# Editing a minibinder against a YqcC-like protein

The target was a YqcC-like domain-containing protein from Psychromonas. Its site combined helices and loops, with aromatic and methionine side chains lying among charged ones. The binder was a 67-residue minibinder of four helices, and a script chose the edits, applying each set to the best design so far, here called the working design. Every structure and every effect on binding described below was computed, and none was measured.

Target sequence: MLKIESELKKRRLILPLLTALEDELRNKGLWQEIKPDQQALDSREPFAIDSLSFVQWLQFIFLDKMAKLVRLPQPLPSGMQVLPMAQEYFKSLPVNSAEITDIIGRIDLLFSE

Starting binder sequence: MEEEELRERLRRMLRENREFAQLLIPPFPEYYLRGEEPSEEDRAEFDAIMADEEALVDSLIRFLRRP

In the starting model, binder helix 1 ran along the target from Pro77 to Glu88, and helix 2 reached target Lys65, Leu69 and Leu72. Helices 3 and 4 met the target loop carrying Arg44, Pro46 and Phe47, with helix 4 continuing to target Phe54 and Met85.

## Leu10 to Ile, Ala21 to Arg, Asp42 to His

Binder Leu10 and Ala21 only grazed target Met85 and Phe47, respectively, while binder Asp42 formed a salt bridge with target Arg44. The prediction made these edits a likely setback. His42 hydrogen-bonded to Arg44, and neither Ile10 nor Arg21 found a steady partner. Giving up a charge pair may explain the cost.

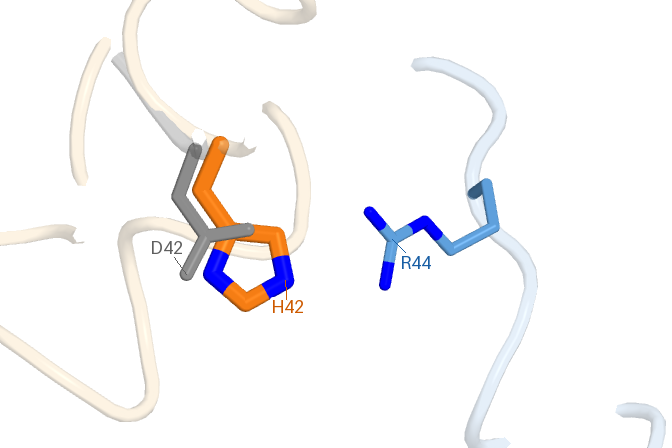
Binder Asp42 to His beside target Arg44, with the old side chain gray, the new one orange and the target's residues blue. The close-ups each come from a single predicted structure, whose polar contacts are dashed; the discussion ignores those that don't recur across predictions.

## Leu10 to Lys, Asn17 to Gly, Leu64 to Lys

Binder Leu10 brushed target Met85, Asn17 rested on target Met80, and Leu64 sat against target Phe54, Met85 and Glu88. This candidate was expected to bind far more weakly than the working design. It could not be placed reliably. A charge in a largely oily patch and a helix-loosening glycine were both plausible causes.

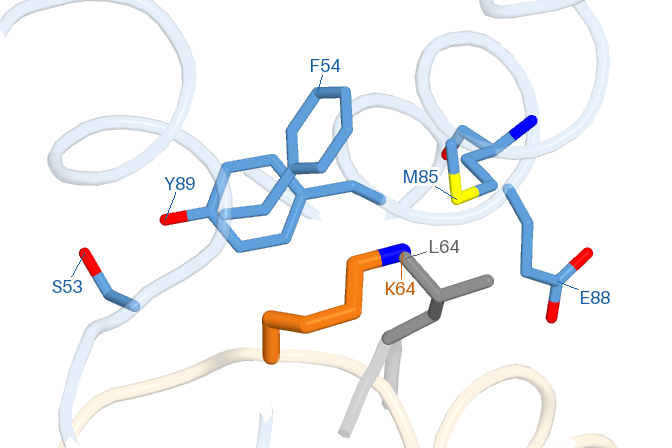
Leu64 to Lys, laid onto the earlier pose, near target Phe54, Met85 and Glu88.

## Ile25 to Tyr, Phe63 to Met

Ile25, in a binder loop, lay along target Arg44, Glu45 and Pro46, while Phe63 on helix 4 touched target Phe47, Ile49, Ser53 and Phe54. The edits were expected to weaken binding. Tyr25 traded its packing for a hydrogen bond to Arg44, and Met63 lost Ser53. A flexible methionine may fit between aromatic neighbours less well than a ring.

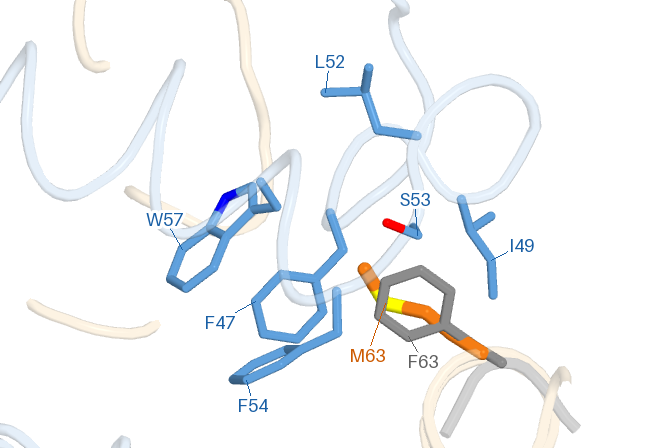
Phe63 to Met among target Phe47, Ile49, Ser53 and Phe54.

## Met50 to Gly, Phe63 to Arg

Binder Met50 just reached target Pro46, and Phe63 occupied the patch around target Phe47 and Phe54. Grafting these edits onto the working design greatly loosened its predicted grip. Gly50 made no steady contact. Arg63 hydrogen-bonded to the target backbone at Phe47, Ala48 and Leu52 but left Phe54. Those bonds perhaps could not pay for burying a charge, and glycine may have softened helix 3.

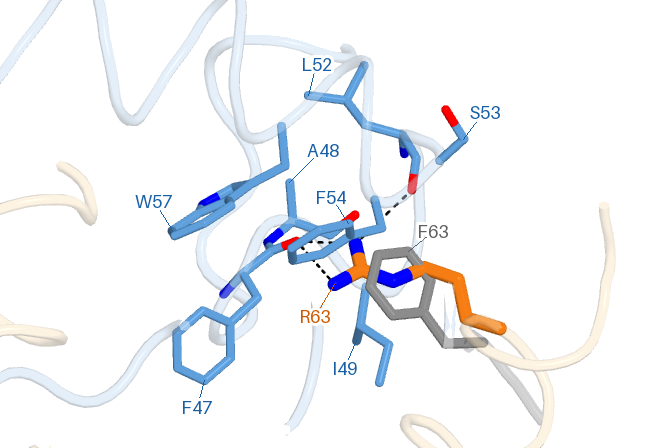
Phe63 to Arg with target Phe47, Ala48, Leu52 and Phe54.

## Leu6 to Ala, Glu45 to Asn, Leu56 to Gln

Binder Leu6 leaned on target Glu88, binder Glu45 paired with target Arg44, and Leu56 covered target Pro46. With these edits, the modelled complex seemed much more loosely bound. Ala6 and Gln56 kept only glancing contacts, and Asn45 lost the salt bridge. All three sites gave something up, so the cost may have been shared.

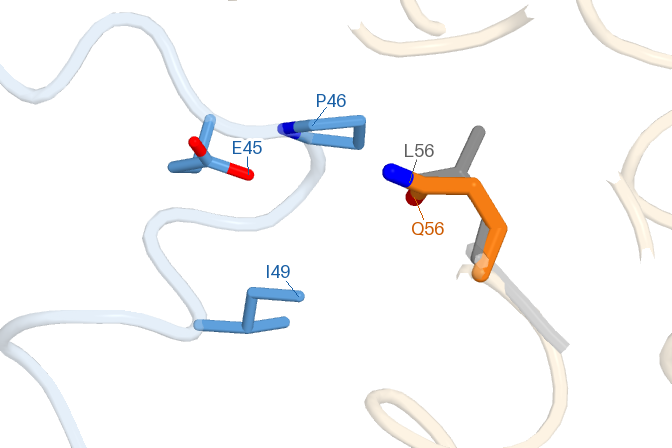
Leu56 to Gln beside target Glu45, Pro46 and Ile49.

## Phe20 to Met, Ile49 to Leu

Binder Phe20 nestled against target Met66, Pro77 and Met80, and binder Ile49 touched target Pro46. The pair was predicted to be a wash and was not kept. Met20 retained Pro77 and Met80, and Leu49 still met Pro46. Both positions apparently tolerated another hydrophobic side chain of similar size.

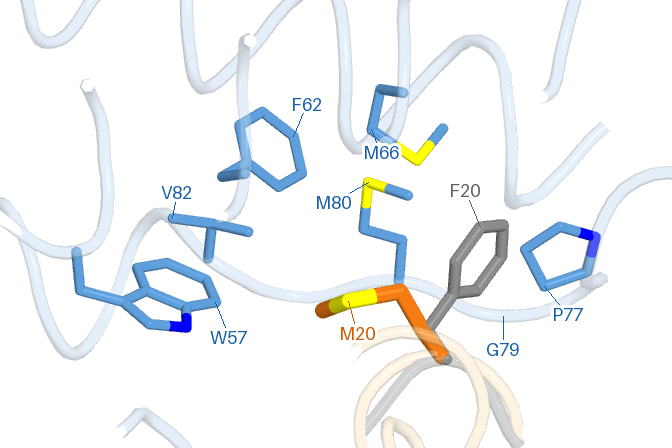
Phe20 to Met among target Met66, Pro77 and Met80.

## Ile49 to Leu, Leu60 to Ile, Leu64 to Phe

Binder Ile49 met target Pro46, Leu60 lay on target Phe47 and Ile49, and Leu64 abutted target Phe54 and Met85. Far weaker binding was expected of this candidate than of the working design. No dependable pose emerged. Since Leu49 had been tolerated before, suspicion fell on helix 4, where branching at 60 or bulk at 64 may have spoiled the fit.

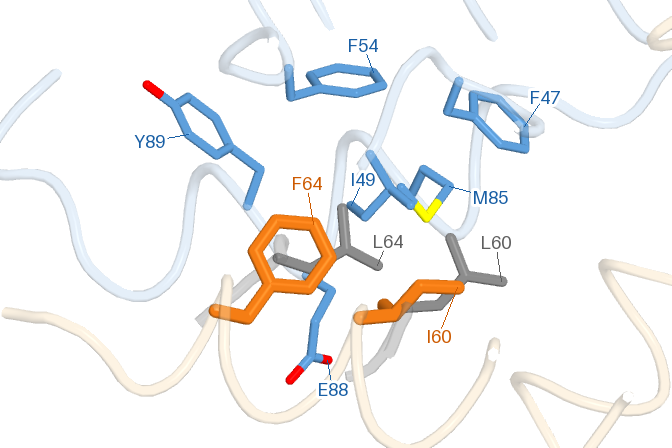
Leu64 to Phe and Leu60 to Ile near target Phe47, Ile49, Phe54 and Met85.

## Leu6 to Glu, Leu33 to Met

Binder Leu6 touched target Glu88, and Leu33 on helix 2 touched target Leu72. The edits were expected to leave binding about as it was, and were set aside. Glu6 sat near the like charge of Glu88, while Met33 kept Leu72 and added a hydrogen bond from its backbone to target Gln74. The effects may have been small, or may have cancelled.

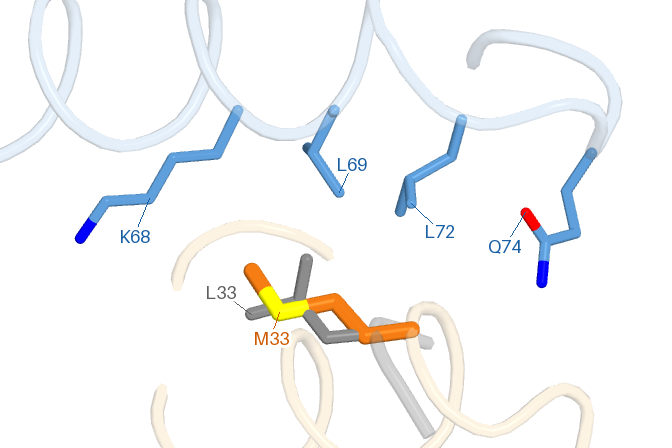
Leu33 to Met beside target Leu72 and Gln74.

## Leu24 to Asn, Leu56 to Phe

Binder Leu24, ending helix 1, lay against target Trp57 and Lys65, and Leu56 rested on target Pro46. Adding these edits improved the predicted grip, and both entered the working design. Asn24 hydrogen-bonded to Trp57 and Lys65 and made a backbone-to-backbone bond with target Phe47, while Phe56 spanned Pro46 and Phe47. The amide probably satisfied polar groups that leucine could only cover, and the ring offered the loop a broader face, but neither edit was tested alone.

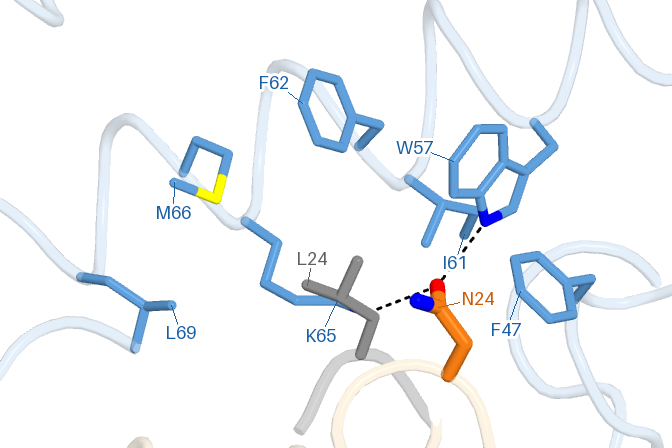
Leu24 to Asn among target Phe47, Trp57 and Lys65.

## Asn24 to Asp, Pro29 to Arg, Phe56 to Tyr

Binder Asn24 bonded to target Trp57 and Lys65, Pro29 grazed that lysine, and Phe56 covered target Pro46 and Phe47. With these edits, the modelled complex seemed about as tightly bound, so the working design stood. Asp24 formed a salt bridge with Lys65, Arg29 lay against the same lysine, and Tyr56 hydrogen-bonded to the Pro46 backbone. Losses elsewhere, including the bond from binder Arg9 to target Gln87, may have offset these gains.

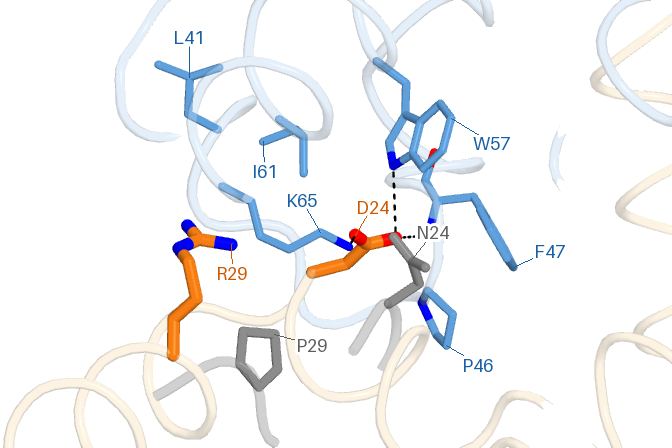
Asn24 to Asp and Pro29 to Arg near target Phe47, Trp57 and Lys65.

## Leu10 to Phe, Arg34 to Ala, Phe63 to His

Binder Leu10 and Arg34 skimmed target Met85 and Gln74, respectively, while Phe63 held target Phe47, Ile49, Ser53 and Phe54. The computation marked this set as a likely setback. Phe10 gained packing against target Pro84 and Met85, and Ala34 had no lasting contact. His63 bonded to the target backbone but lost both phenylalanines, again suggesting that polar bonds were a poor substitute for nonpolar packing here.

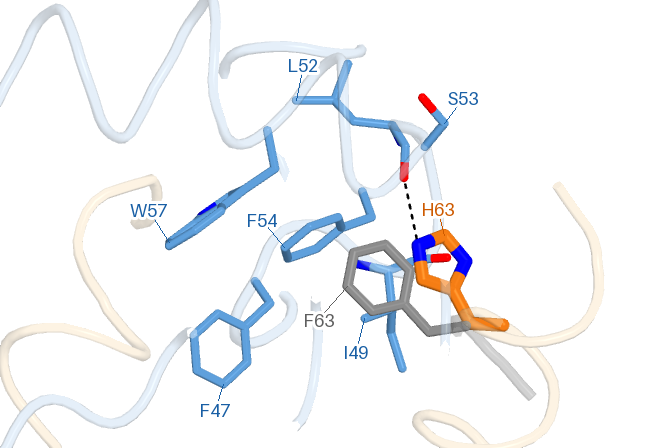
Phe63 to His with target Phe47, Ile49, Leu52 and Phe54.

## Leu23 to Ile, Leu64 to His

Binder Leu23 touched target Pro77 and bonded through its backbone to target Lys65, while Leu64 sat by target Phe54 and Met85. The candidate was expected to bind much more weakly than the working design. Its placement was too uncertain to read contacts from. A polar ring may have suited position 64 poorly, and β-branched isoleucine may have strained helix 1.

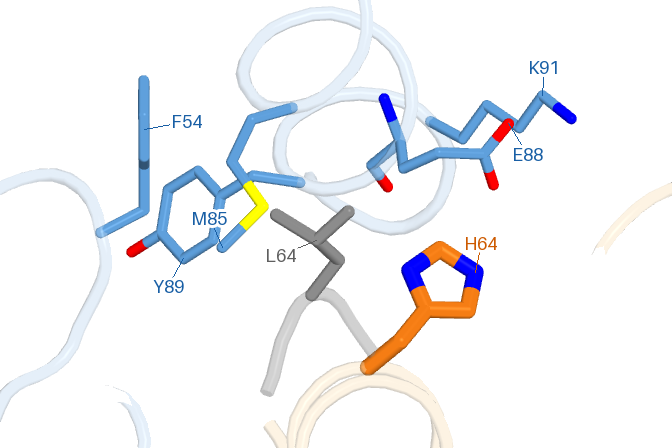
Leu64 to His near target Phe54, Met85 and Glu88.

## Ala21 to Asp, Pro26 to Arg, Pro29 to Phe

Binder Ala21 had no steady partner, and on helix 2 Pro26 touched target Arg44 while Pro29 scarcely reached target Lys65. The edits were expected to improve binding, and all three were carried forward. Asp21 lay against target Phe47, Arg26 formed a salt bridge with target Asp42, and Phe29 spread across target Lys65, Lys68 and Leu69. The new charge pair and a ring against the lysines' hydrocarbon stems could both have helped, though their shares could not be separated.

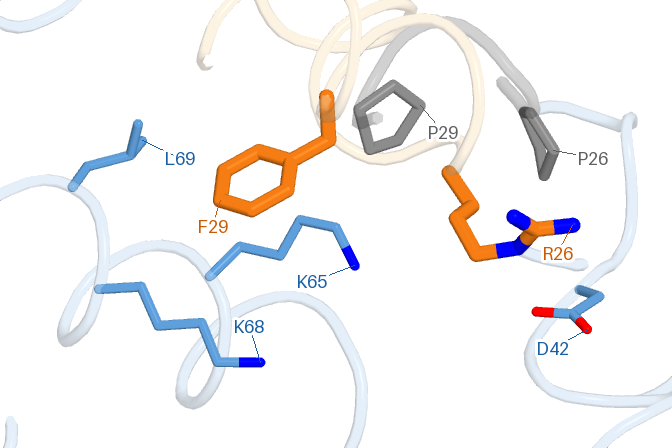
Pro26 to Arg and Pro29 to Phe, with the old binder laid onto the new pose, near target Asp42, Lys65, Lys68 and Leu69.

## Asn17 to Asp, Pro27 to Arg, Arg65 to Ile

Binder Asn17 touched target Met80 and bonded to the backbone of target Gln81, Pro27 brushed target Arg44, and Arg65 paired with target Glu88. Introducing these edits sharply loosened the predicted grip. No trustworthy pose remained. Possible causes were the loss of a hydrogen-bond donor at 17, repulsion between Arg27 and Arg44, and removal of the salt bridge.

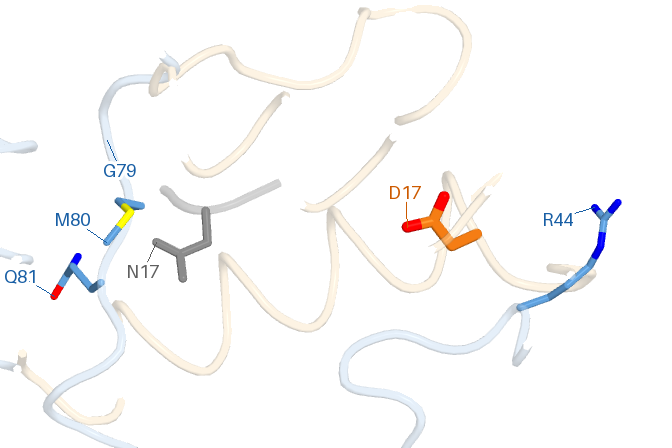
Asn17 to Asp, laid onto the earlier pose, near target Gly79, Met80 and Gln81.

## Tyr32 to Gln, Leu64 to Gln

Binder Tyr32 lay on target Leu69 and Gln74 and bonded to the backbone of target Pro75, while Leu64 held target Phe54 and Met85. With both glutamines, the modelled complex seemed far more loosely bound. The binder took a different pose, with Gln32 against target Ile4 and Pro73 and Gln64 at target Gln81. Losing two hydrophobic anchors probably let it slip.

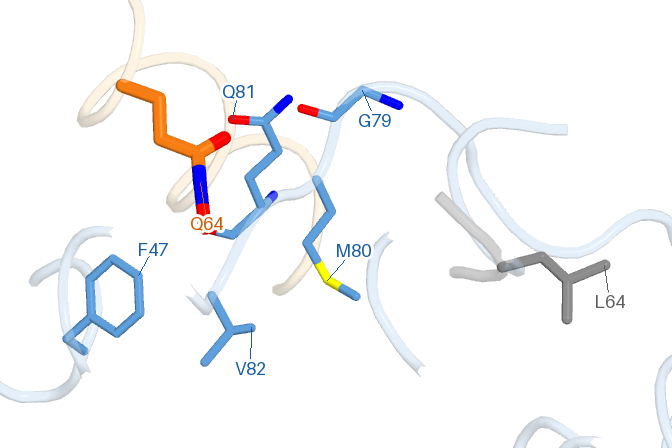
Leu64 to Gln, with the old binder laid onto the new pose, near target Phe47, Met80 and Gln81.

## Ile25 to Asp, Glu45 to Ala

Binder Ile25 and Glu45 both pressed against target Arg44, the glutamate also forming a salt bridge. This candidate was expected to bind far more weakly than the working design. Asp25 hardly reached Arg44, Ala45 made no steady contact, and binder Leu14 and Asp21 came off target Phe47. An acid at 25 apparently could not replace the original packing and charge pair.

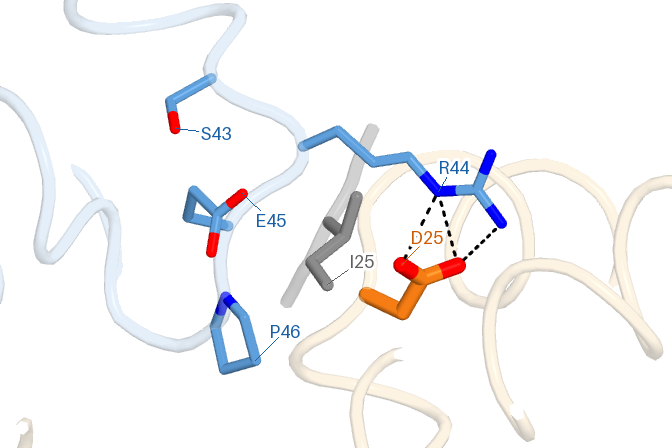
Ile25 to Asp beside target Ser43, Arg44, Glu45 and Pro46.

## Glu16 to Arg, Ile25 to Ser, Phe29 to Trp

Binder Glu16 hydrogen-bonded to target Gln81, Ile25 leaned on target Arg44, and Phe29 covered target Lys65, Lys68 and Leu69. The edits were predicted to weaken binding greatly. Without a credible pose, contacts could not explain why. Serine may have been too small at 25, or tryptophan too large at 29.

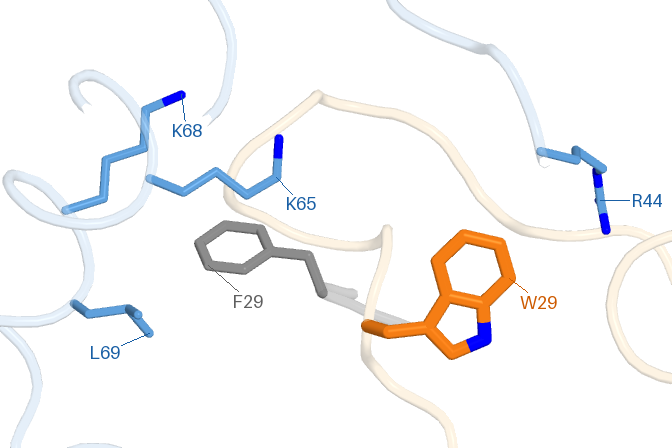
Phe29 to Trp, laid onto the earlier pose, near target Lys65, Lys68 and Leu69.

## Phe46 to Ala, Leu64 to Pro

Binder Phe46 on helix 3 rested on target Pro46, and Leu64 met target Phe54, Met85 and Glu88. Grafting these edits on severely loosened the computed grip. The binder had no well-defined position on the target. Proline probably disrupted the end of helix 4, while alanine removed a large packing surface.

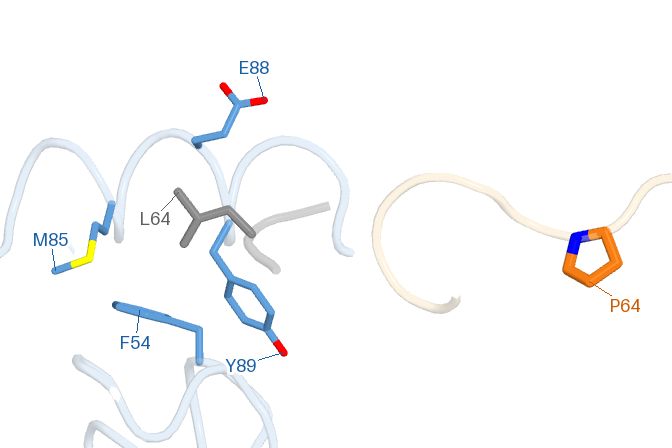
Leu64 to Pro, laid onto the earlier pose, near target Phe54, Met85 and Glu88.

## What this target wants from a binder

The best design carried Ala21 to Asp, Leu24 to Asn, Pro26 to Arg, Pro29 to Phe and Leu56 to Phe. It was predicted to bind far better than the start, with a confidently modelled interface.

Final binder sequence: MEEEELRERLRRMLRENREFDQLNIRPFFEYYLRGEEPSEEDRAEFDAIMADEEAFVDSLIRFLRRP

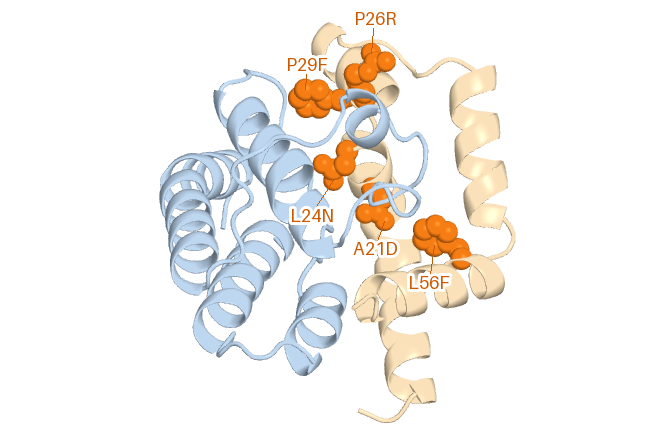
The whole final complex, with the target pale blue, the binder pale orange and the side chains that differ from the start as orange spheres.

The predictions favored a closely fitted hydrophobic face on binder helix 4: an aromatic ring at 56, leucine at 60, phenylalanine at 63 and leucine at 64, together covering target Pro46, Phe47, Ile49, Phe54 and Met85. Every candidate that replaced Phe63 or Leu64 fared worse, even with another hydrophobic residue, although other edits always came along.

Elsewhere they favored a hydrophobic side chain at binder 20 against target Pro77 and Met80, and Phe29 and Tyr32 around target Leu69. Target Arg44 was best served by acids at binder 42 and 45 with Ile25 alongside, and target Asp42 by arginine at 26. Binder 24 accepted asparagine or aspartate, though in the final model Asn24 simply lay against target Ile61, so its earlier hydrogen bonds may not be essential.

The predictions argued against charged or polar replacements for the hydrophobic anchors, new glycines or prolines within helices, and stripping target Arg44 of its partners. Candidates that bought a hydrogen bond at 25, 63 or 64 by giving up packing were consistently predicted to bind more weakly.